# Minibinder substitutions against a NUDIX domain protein

The target was a NUDIX domain protein from Alphaproteobacteria.

Target sequence: MTQHYLKQVPIALRTRRKSDVRTQFAALCYRIRNDKPEFLMVTSRGTKRWIIPKGWPLDGCTPAESALQEAWEEAGVMGRVTGPSLGLFSYHKVLPQHGGLPCVAMVYPVRVKALADDYPELGQRKRKWMRRKKAAARVEEAELAQIIRAFDPKLMRL

Starting binder sequence: DEPFTKDELKVIAKYFNKFYSSPDKNAPNLKKHAKKAAKELGIKDPIAKLGIAAIMIDLFKEAQ

All structures and effects described here were computed, not measured, and real binding may differ.

## A13L

The first design put leucine in place of Ala13, a helix 1 residue that only grazed target Leu88, Ser90 and Glu143. Predicted binding was sharply reduced, and the starting binder remained the reference, the best design so far. The variant could not be placed on the target with confidence, perhaps because there was too little room for leucine.

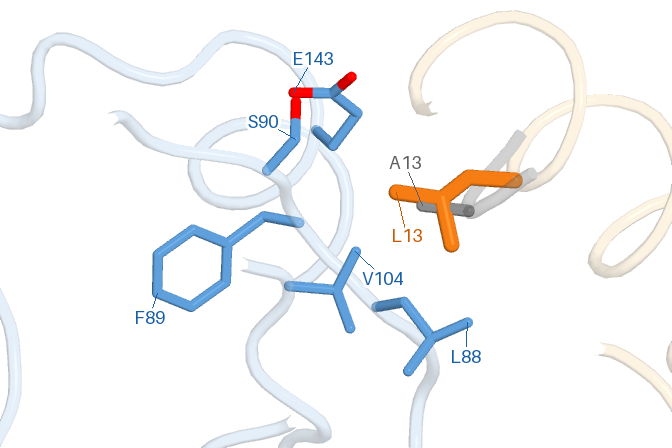
A13L near target Leu88, Ser90 and Glu143, with the old side chain gray, the new one orange and target residues blue. Here and below, any dashes link polar atoms that lie close in one sampled model; only those that persist from model to model count as bonds in the text.

## P3E

Pro3, in the binder's N-terminal loop, brushed target Arg16 and was changed to glutamate. Predicted binding improved, making this the reference. Glu3 formed a salt bridge with target Arg22, the pose shifted, and binder Ile55 gained contact with target Ser19. An acidic side chain probably suited this arginine-rich target loop.

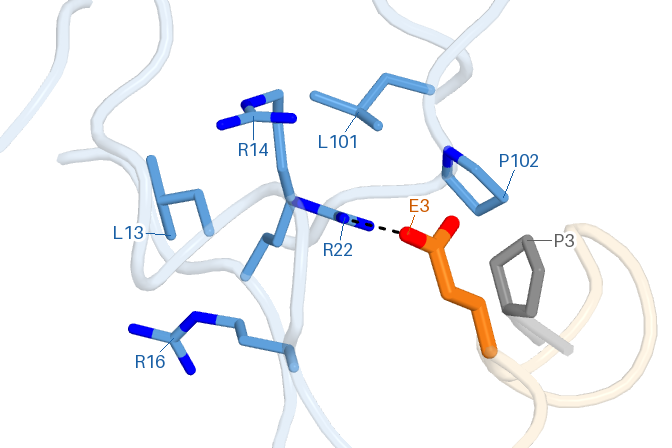
P3E with target Arg16 and Arg22.

## E2D

The neighboring Glu2, whose backbone hydrogen-bonded to that of target Lys18, was shortened to aspartate. Predicted binding was essentially unchanged, so the reference stood. Asp2 kept both the bond and the negative charge, which may explain why length mattered little.

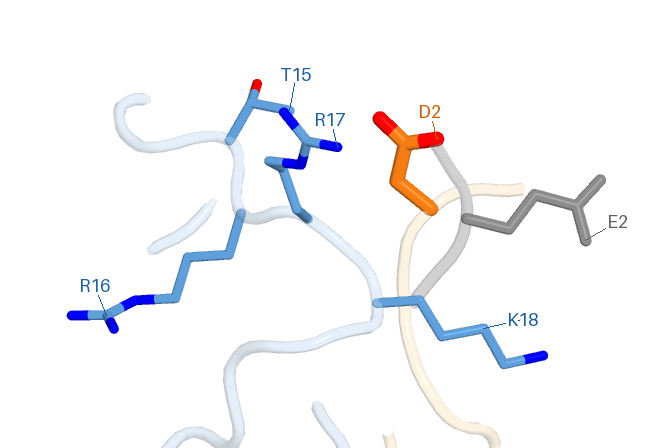
E2D with target Arg16, Arg17 and Lys18.

## L9Y

Tyrosine replaced Leu9, which reached from binder helix 1 to target Val21, Pro102, Cys103 and Val104. The design was far inferior by the score and was dropped. Tyr9 lay against target Arg22 and Pro102 in a shifted pose. Some contacts appeared elsewhere, but binder Phe4 left target Lys18 and Val21, and binder Lys6 left target His92. The bulky phenol probably could not fit the hydrophobic patch that held leucine.

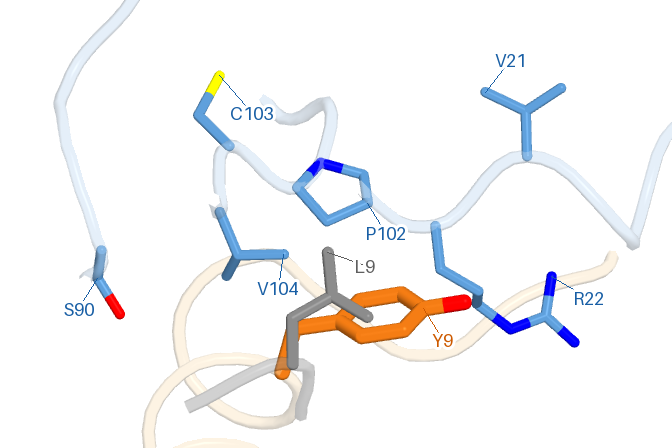
L9Y with target Val21, Arg22, Pro102, Cys103 and Val104.

## F4W

Phe4, in the binder's N-terminal loop, rested on target Lys18 and Val21 and was enlarged to tryptophan. This made little difference to predicted binding and was not adopted. Trp4 lost the Val21 contact but packed against Lys18 and hydrogen-bonded to its backbone, apparently an even trade.

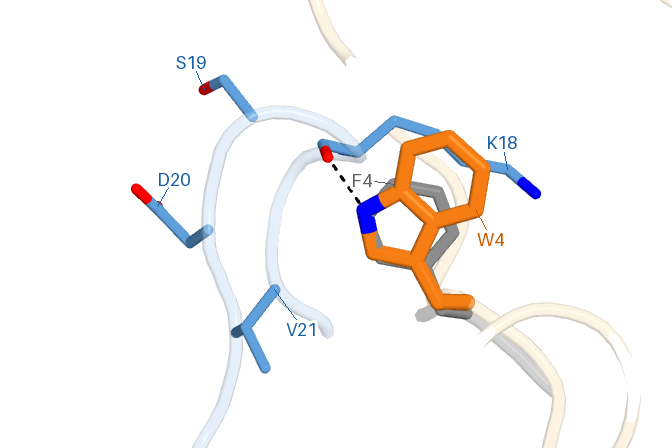
F4W with target Lys18, Ser19, Asp20 and Val21.

## F4H

Histidine was next tried in place of the Phe4 ring on target Lys18 and Val21. The substitution was expected to hurt binding, and Phe4 stayed. His4 found no lasting contact, and the binder moved, breaking the salt bridges from its Glu3 to target Arg22 and its Glu8 to target Lys18. A smaller, more polar ring was probably too poor an anchor.

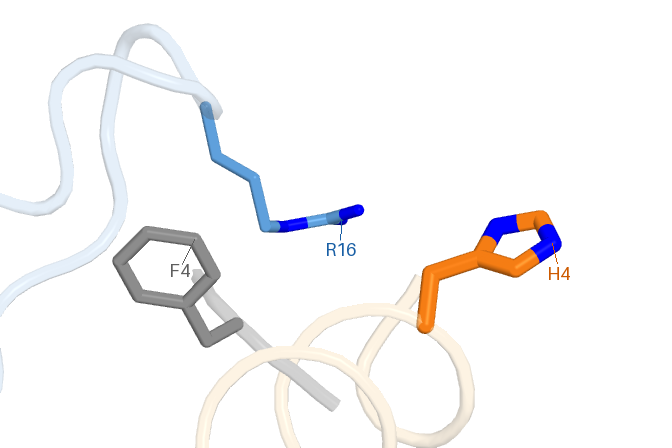
F4H with target Arg16, the old binder laid onto the new pose.

## F4M

Methionine then took the place of Phe4 over target Lys18 and Val21. Predicted binding fell, leaving the reference as it was. Met4 only skimmed target Asp20, Val21 and Pro102, and the shifted binder lost its Glu8 salt bridge and its Ile55 contact with target Ser19. Hydrophobicity without a broad, rigid ring seemed insufficient.

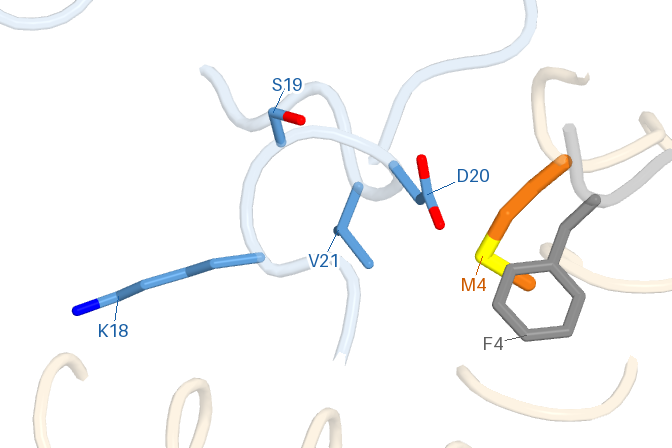
F4M with target Lys18, Asp20 and Val21.

## F16Q

Phe16, in binder helix 1, lay against target Leu88 and was changed to glutamine. A large drop in predicted binding ruled the design out. No reliable pose emerged, suggesting that a polar amide could not replace the ring's hydrophobic packing.

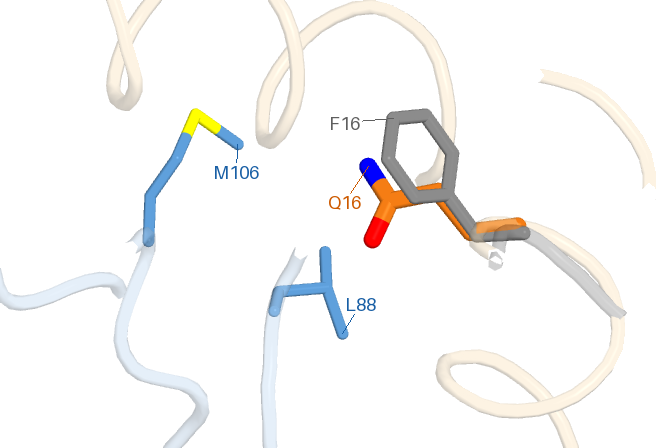
F16Q with target Leu88 and Met106, the variant laid onto the earlier design's pose.

## F4D

This design exchanged Phe4, with its contacts to target Lys18 and Val21, for aspartate. It was far inferior by the score and was discarded. Asp4 made no stable contact. The binder settled elsewhere, gaining a few contacts but losing the Glu3 and Glu8 salt bridges and the packing of Leu9 on target Val104. Despite the basic residues nearby, this position appeared to need a large nonpolar face more than a negative charge.

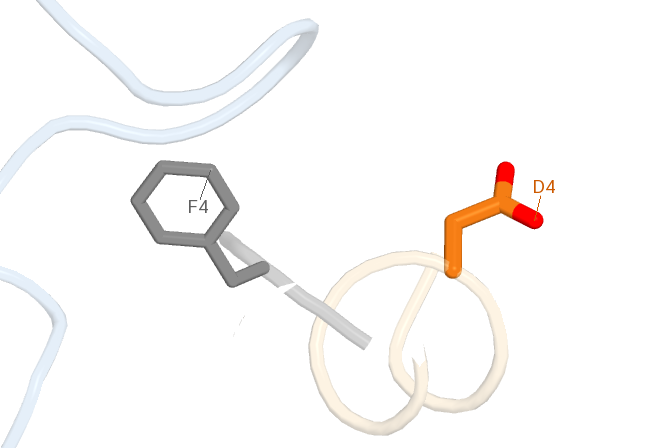
F4D, with the old binder laid onto the new pose and no target residue close enough to be drawn.

## A63T

Near the end of binder helix 3, Ala63 touched target Met106 and shared a backbone hydrogen bond with target Ser85. It was replaced by threonine. Predicted binding was reduced, so alanine was kept. Thr63 packed on both residues but lacked the hydrogen bond, and in the altered pose binder Phe4 and Glu8 lost target Lys18, while binder Leu9 lost target Val21. The branched side chain may have pushed the backbones apart.

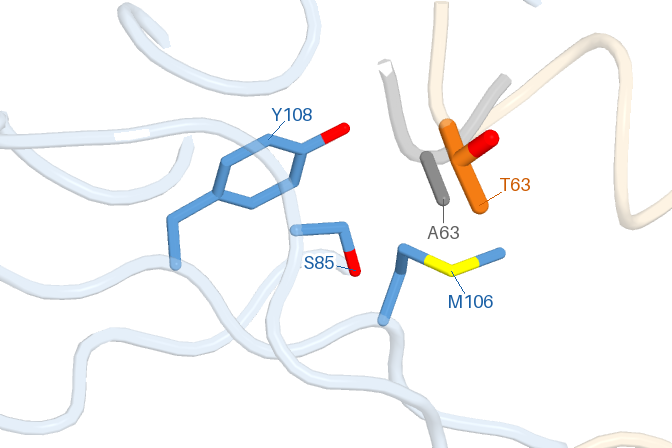
A63T with target Ser85, Met106 and Tyr108.

## A63V

Valine, similar in shape to threonine but nonpolar, also replaced Ala63 beside target Ser85 and Met106. It was expected to hurt binding and was not retained. Val63 packed on both, but its backbone bonded to target Tyr108 instead of Ser85. The pose moved, and binder Glu62 lost its own bond to Tyr108. Together, the two variants pointed to bulk or branching as the likely problem.

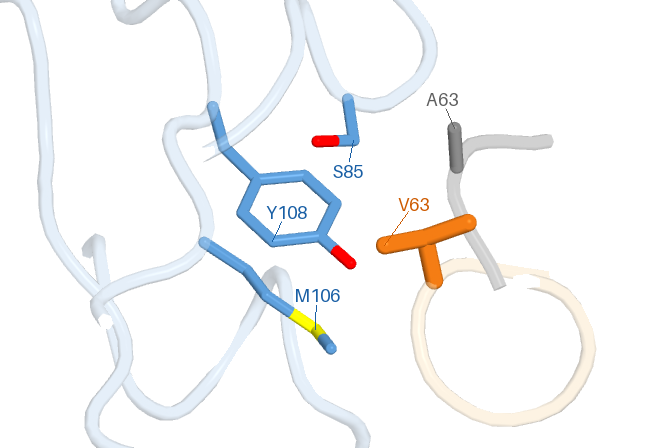
A63V with target Ser85, Met106 and Tyr108.

## E62D

Glu62, in binder helix 3, packed against target Phe25 and Met106 and hydrogen-bonded through its backbone to target Tyr108. It was shortened to aspartate. The design was superior by the score and became the reference, now carrying P3E and E62D. Asp62 kept the Phe25 contact and the hydrogen bond, and touched target Pro63 instead of Met106. With charge unchanged, the benefit probably came from a better fit of the shorter side chain.

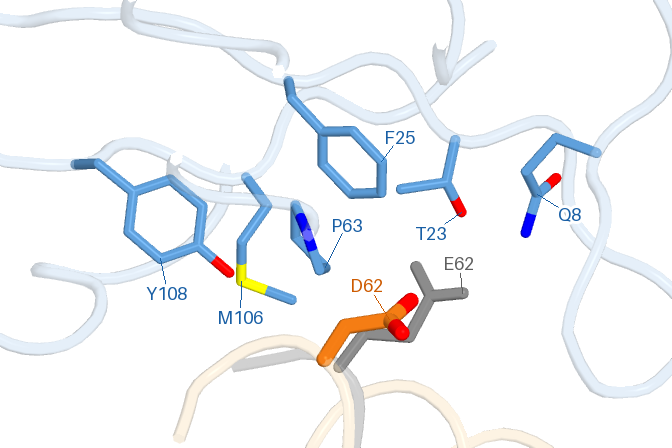
E62D with target Phe25, Pro63, Met106 and Tyr108.

## K6M

Methionine replaced Lys6, which lay against target Tyr91 and His92 from early in binder helix 1. Predicted binding improved, and K6M joined the reference. Met6 kept those contacts and added target Ser90 and Pro102. Being long and flexible like lysine but uncharged, it could probably settle closer to this surface without the cost of burying a charge.

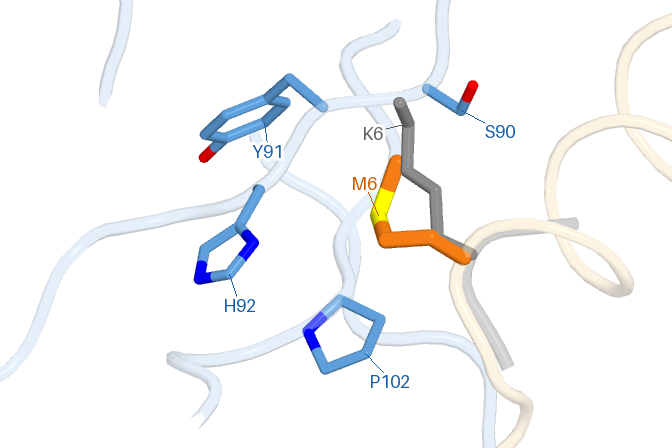
K6M with target Ser90, Tyr91, His92 and Pro102.

## L59F

Leu59, in binder helix 3, contacted target Leu88 and Met106 and was changed to phenylalanine. Predicted binding stayed about level, and leucine was retained. Phe59 additionally reached target Val21 and Val104, but the pose shifted, separating binder Phe4 and Glu8 from target Lys18 and binder Phe16 from target Met106. These losses may have canceled the local gain.

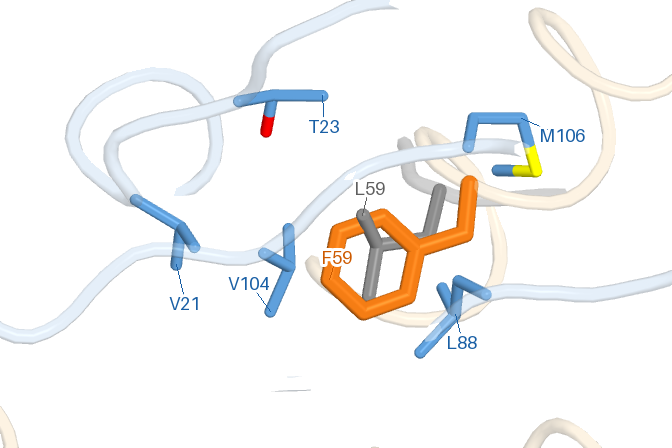
L59F with target Val21, Leu88, Val104 and Met106.

## F16V

Binder Phe16, by now touching target Met106 as well as Leu88, was replaced by valine. The substitution was expected to hurt binding severely and was rejected. Val16 reached only Leu88. Binder Tyr20 lost its hydrogen bond to target Ser85, and binder Asp62 traded target Phe25 for Met106. Taken with F16Q, this suggested that the position needed both size and hydrophobicity, although valine's poor helix propensity may also have contributed.

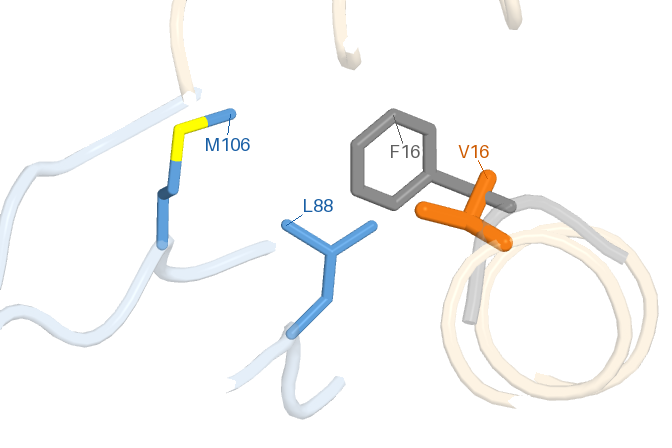
F16V with target Leu88 and Met106.

## D62E

Binder Asp62, packed on target Phe25 and Pro63 and backbone-bonded to target Tyr108, was returned to glutamate, this time with Met6 present. Predicted binding declined, so aspartate stayed. Glu62 held on to Phe25 and Tyr108 but missed Pro63, supporting the idea that the shorter acid fitted better.

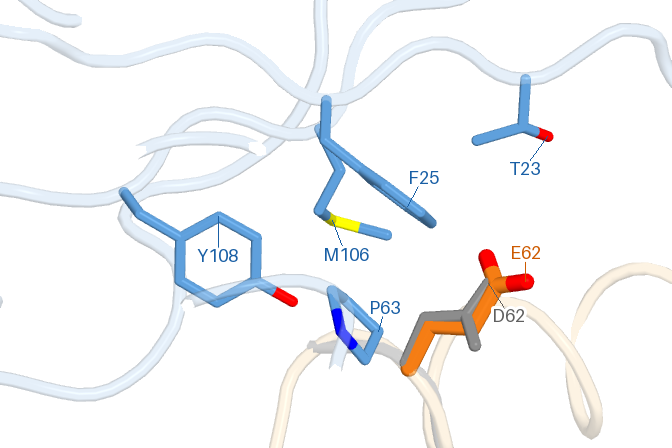
D62E with target Phe25, Pro63 and Tyr108.

## Y20Q

Tyr20, in binder helix 1, hydrogen-bonded to the backbone of target Ser85 and packed on target Ser85 and Leu86. It was changed to glutamine. The design was comparable by the score and did not displace the reference. Gln20 kept the bond without the packing, while binder Asn17 and Asp62 gained contacts with target Gly87 and Met106, respectively. The hydrogen bond may have mattered more than the ring.

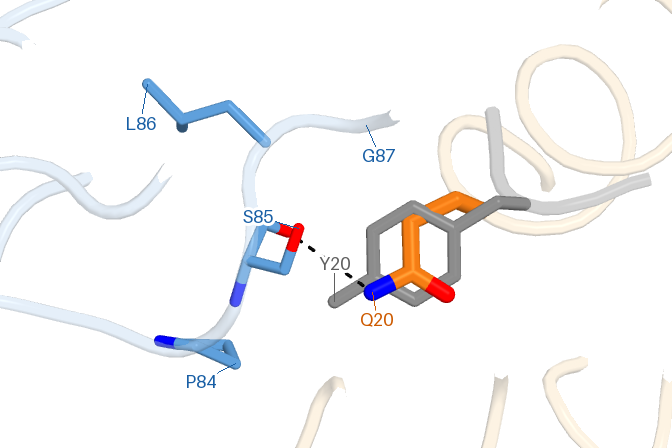
Y20Q with target Pro84, Ser85, Leu86 and Gly87.

## I52Y

Tyrosine replaced Ile52, a residue in binder helix 3 with no persistent target contact. Predicted binding was about the same, and the substitution was left out. Tyr52 did not engage the target either, which probably explained the lack of effect.

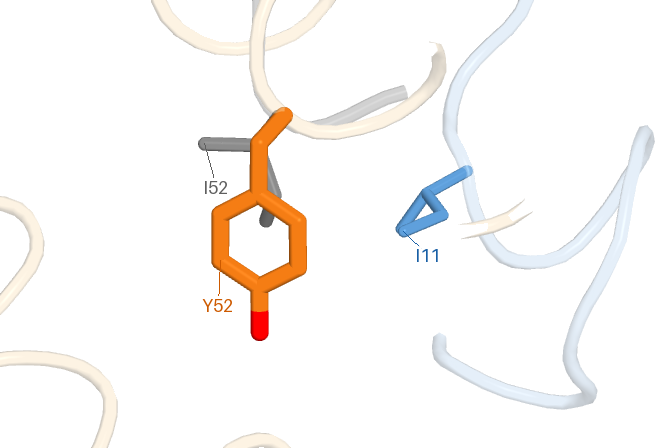
I52Y with target Ile11.

## E3D

Binder Glu3, salt-bridged to target Arg22, was shortened to aspartate. Predicted binding hardly moved, and the reference kept glutamate. Asp3 made the same salt bridge, so charge seemed to count for more than reach.

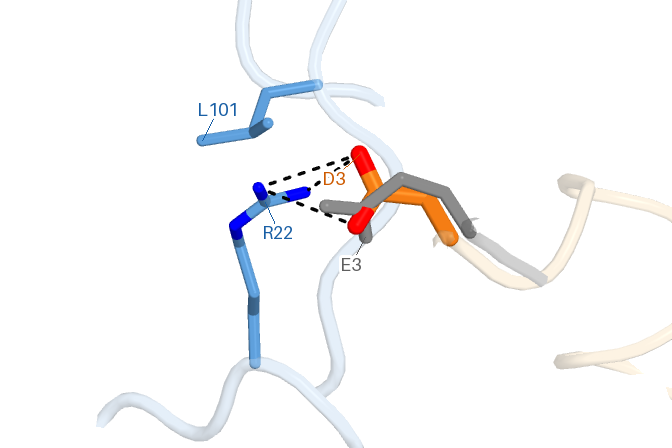
E3D with target Arg22 and Leu101.

## The final design

The best design combined P3E, E62D and K6M. It was far superior to the starting binder by the score, and its interface was predicted with confidence.

Final binder sequence: DEEFTMDELKVIAKYFNKFYSSPDKNAPNLKKHAKKAAKELGIKDPIAKLGIAAIMIDLFKDAQ

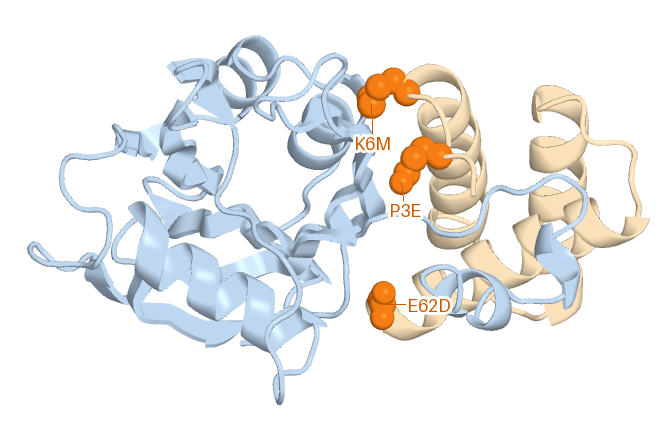
The final complex, with the target pale blue, the binder pale orange and the side chains that differ from the start as orange spheres.

## What the target wants from a binder

The predictions favored a closely fitted hydrophobic center. That meant leucine at binder position 9 against target Val21 and Pro102 to Val104, and phenylalanine at 16 over target Leu88 and Met106. Leucine or phenylalanine served at 59, and methionine at 6 extended the packing along target Ser90 to His92 and Pro102.

At the target's basic loop, they favored either acid at binder position 3 for Arg22, and phenylalanine or tryptophan at 4 against Lys18. Binder Glu2 and Glu8 also paired with Lys18 in the final model. Elsewhere, aspartate was preferred at 62, beside target Phe25 and Pro63, while either tyrosine or glutamine at 20 could bond to the backbone of target Ser85. Binder Asn17, bonded to the backbone of target Leu88, and Ile55, on target Val21, were never varied.

The predictions argued against enlarging binder Ala13, Ala63 or Leu9 in the ways tried, and against smaller or more polar replacements for Phe4 and Phe16. Added local contacts were not enough on their own when the pose shifted and contacts elsewhere were lost.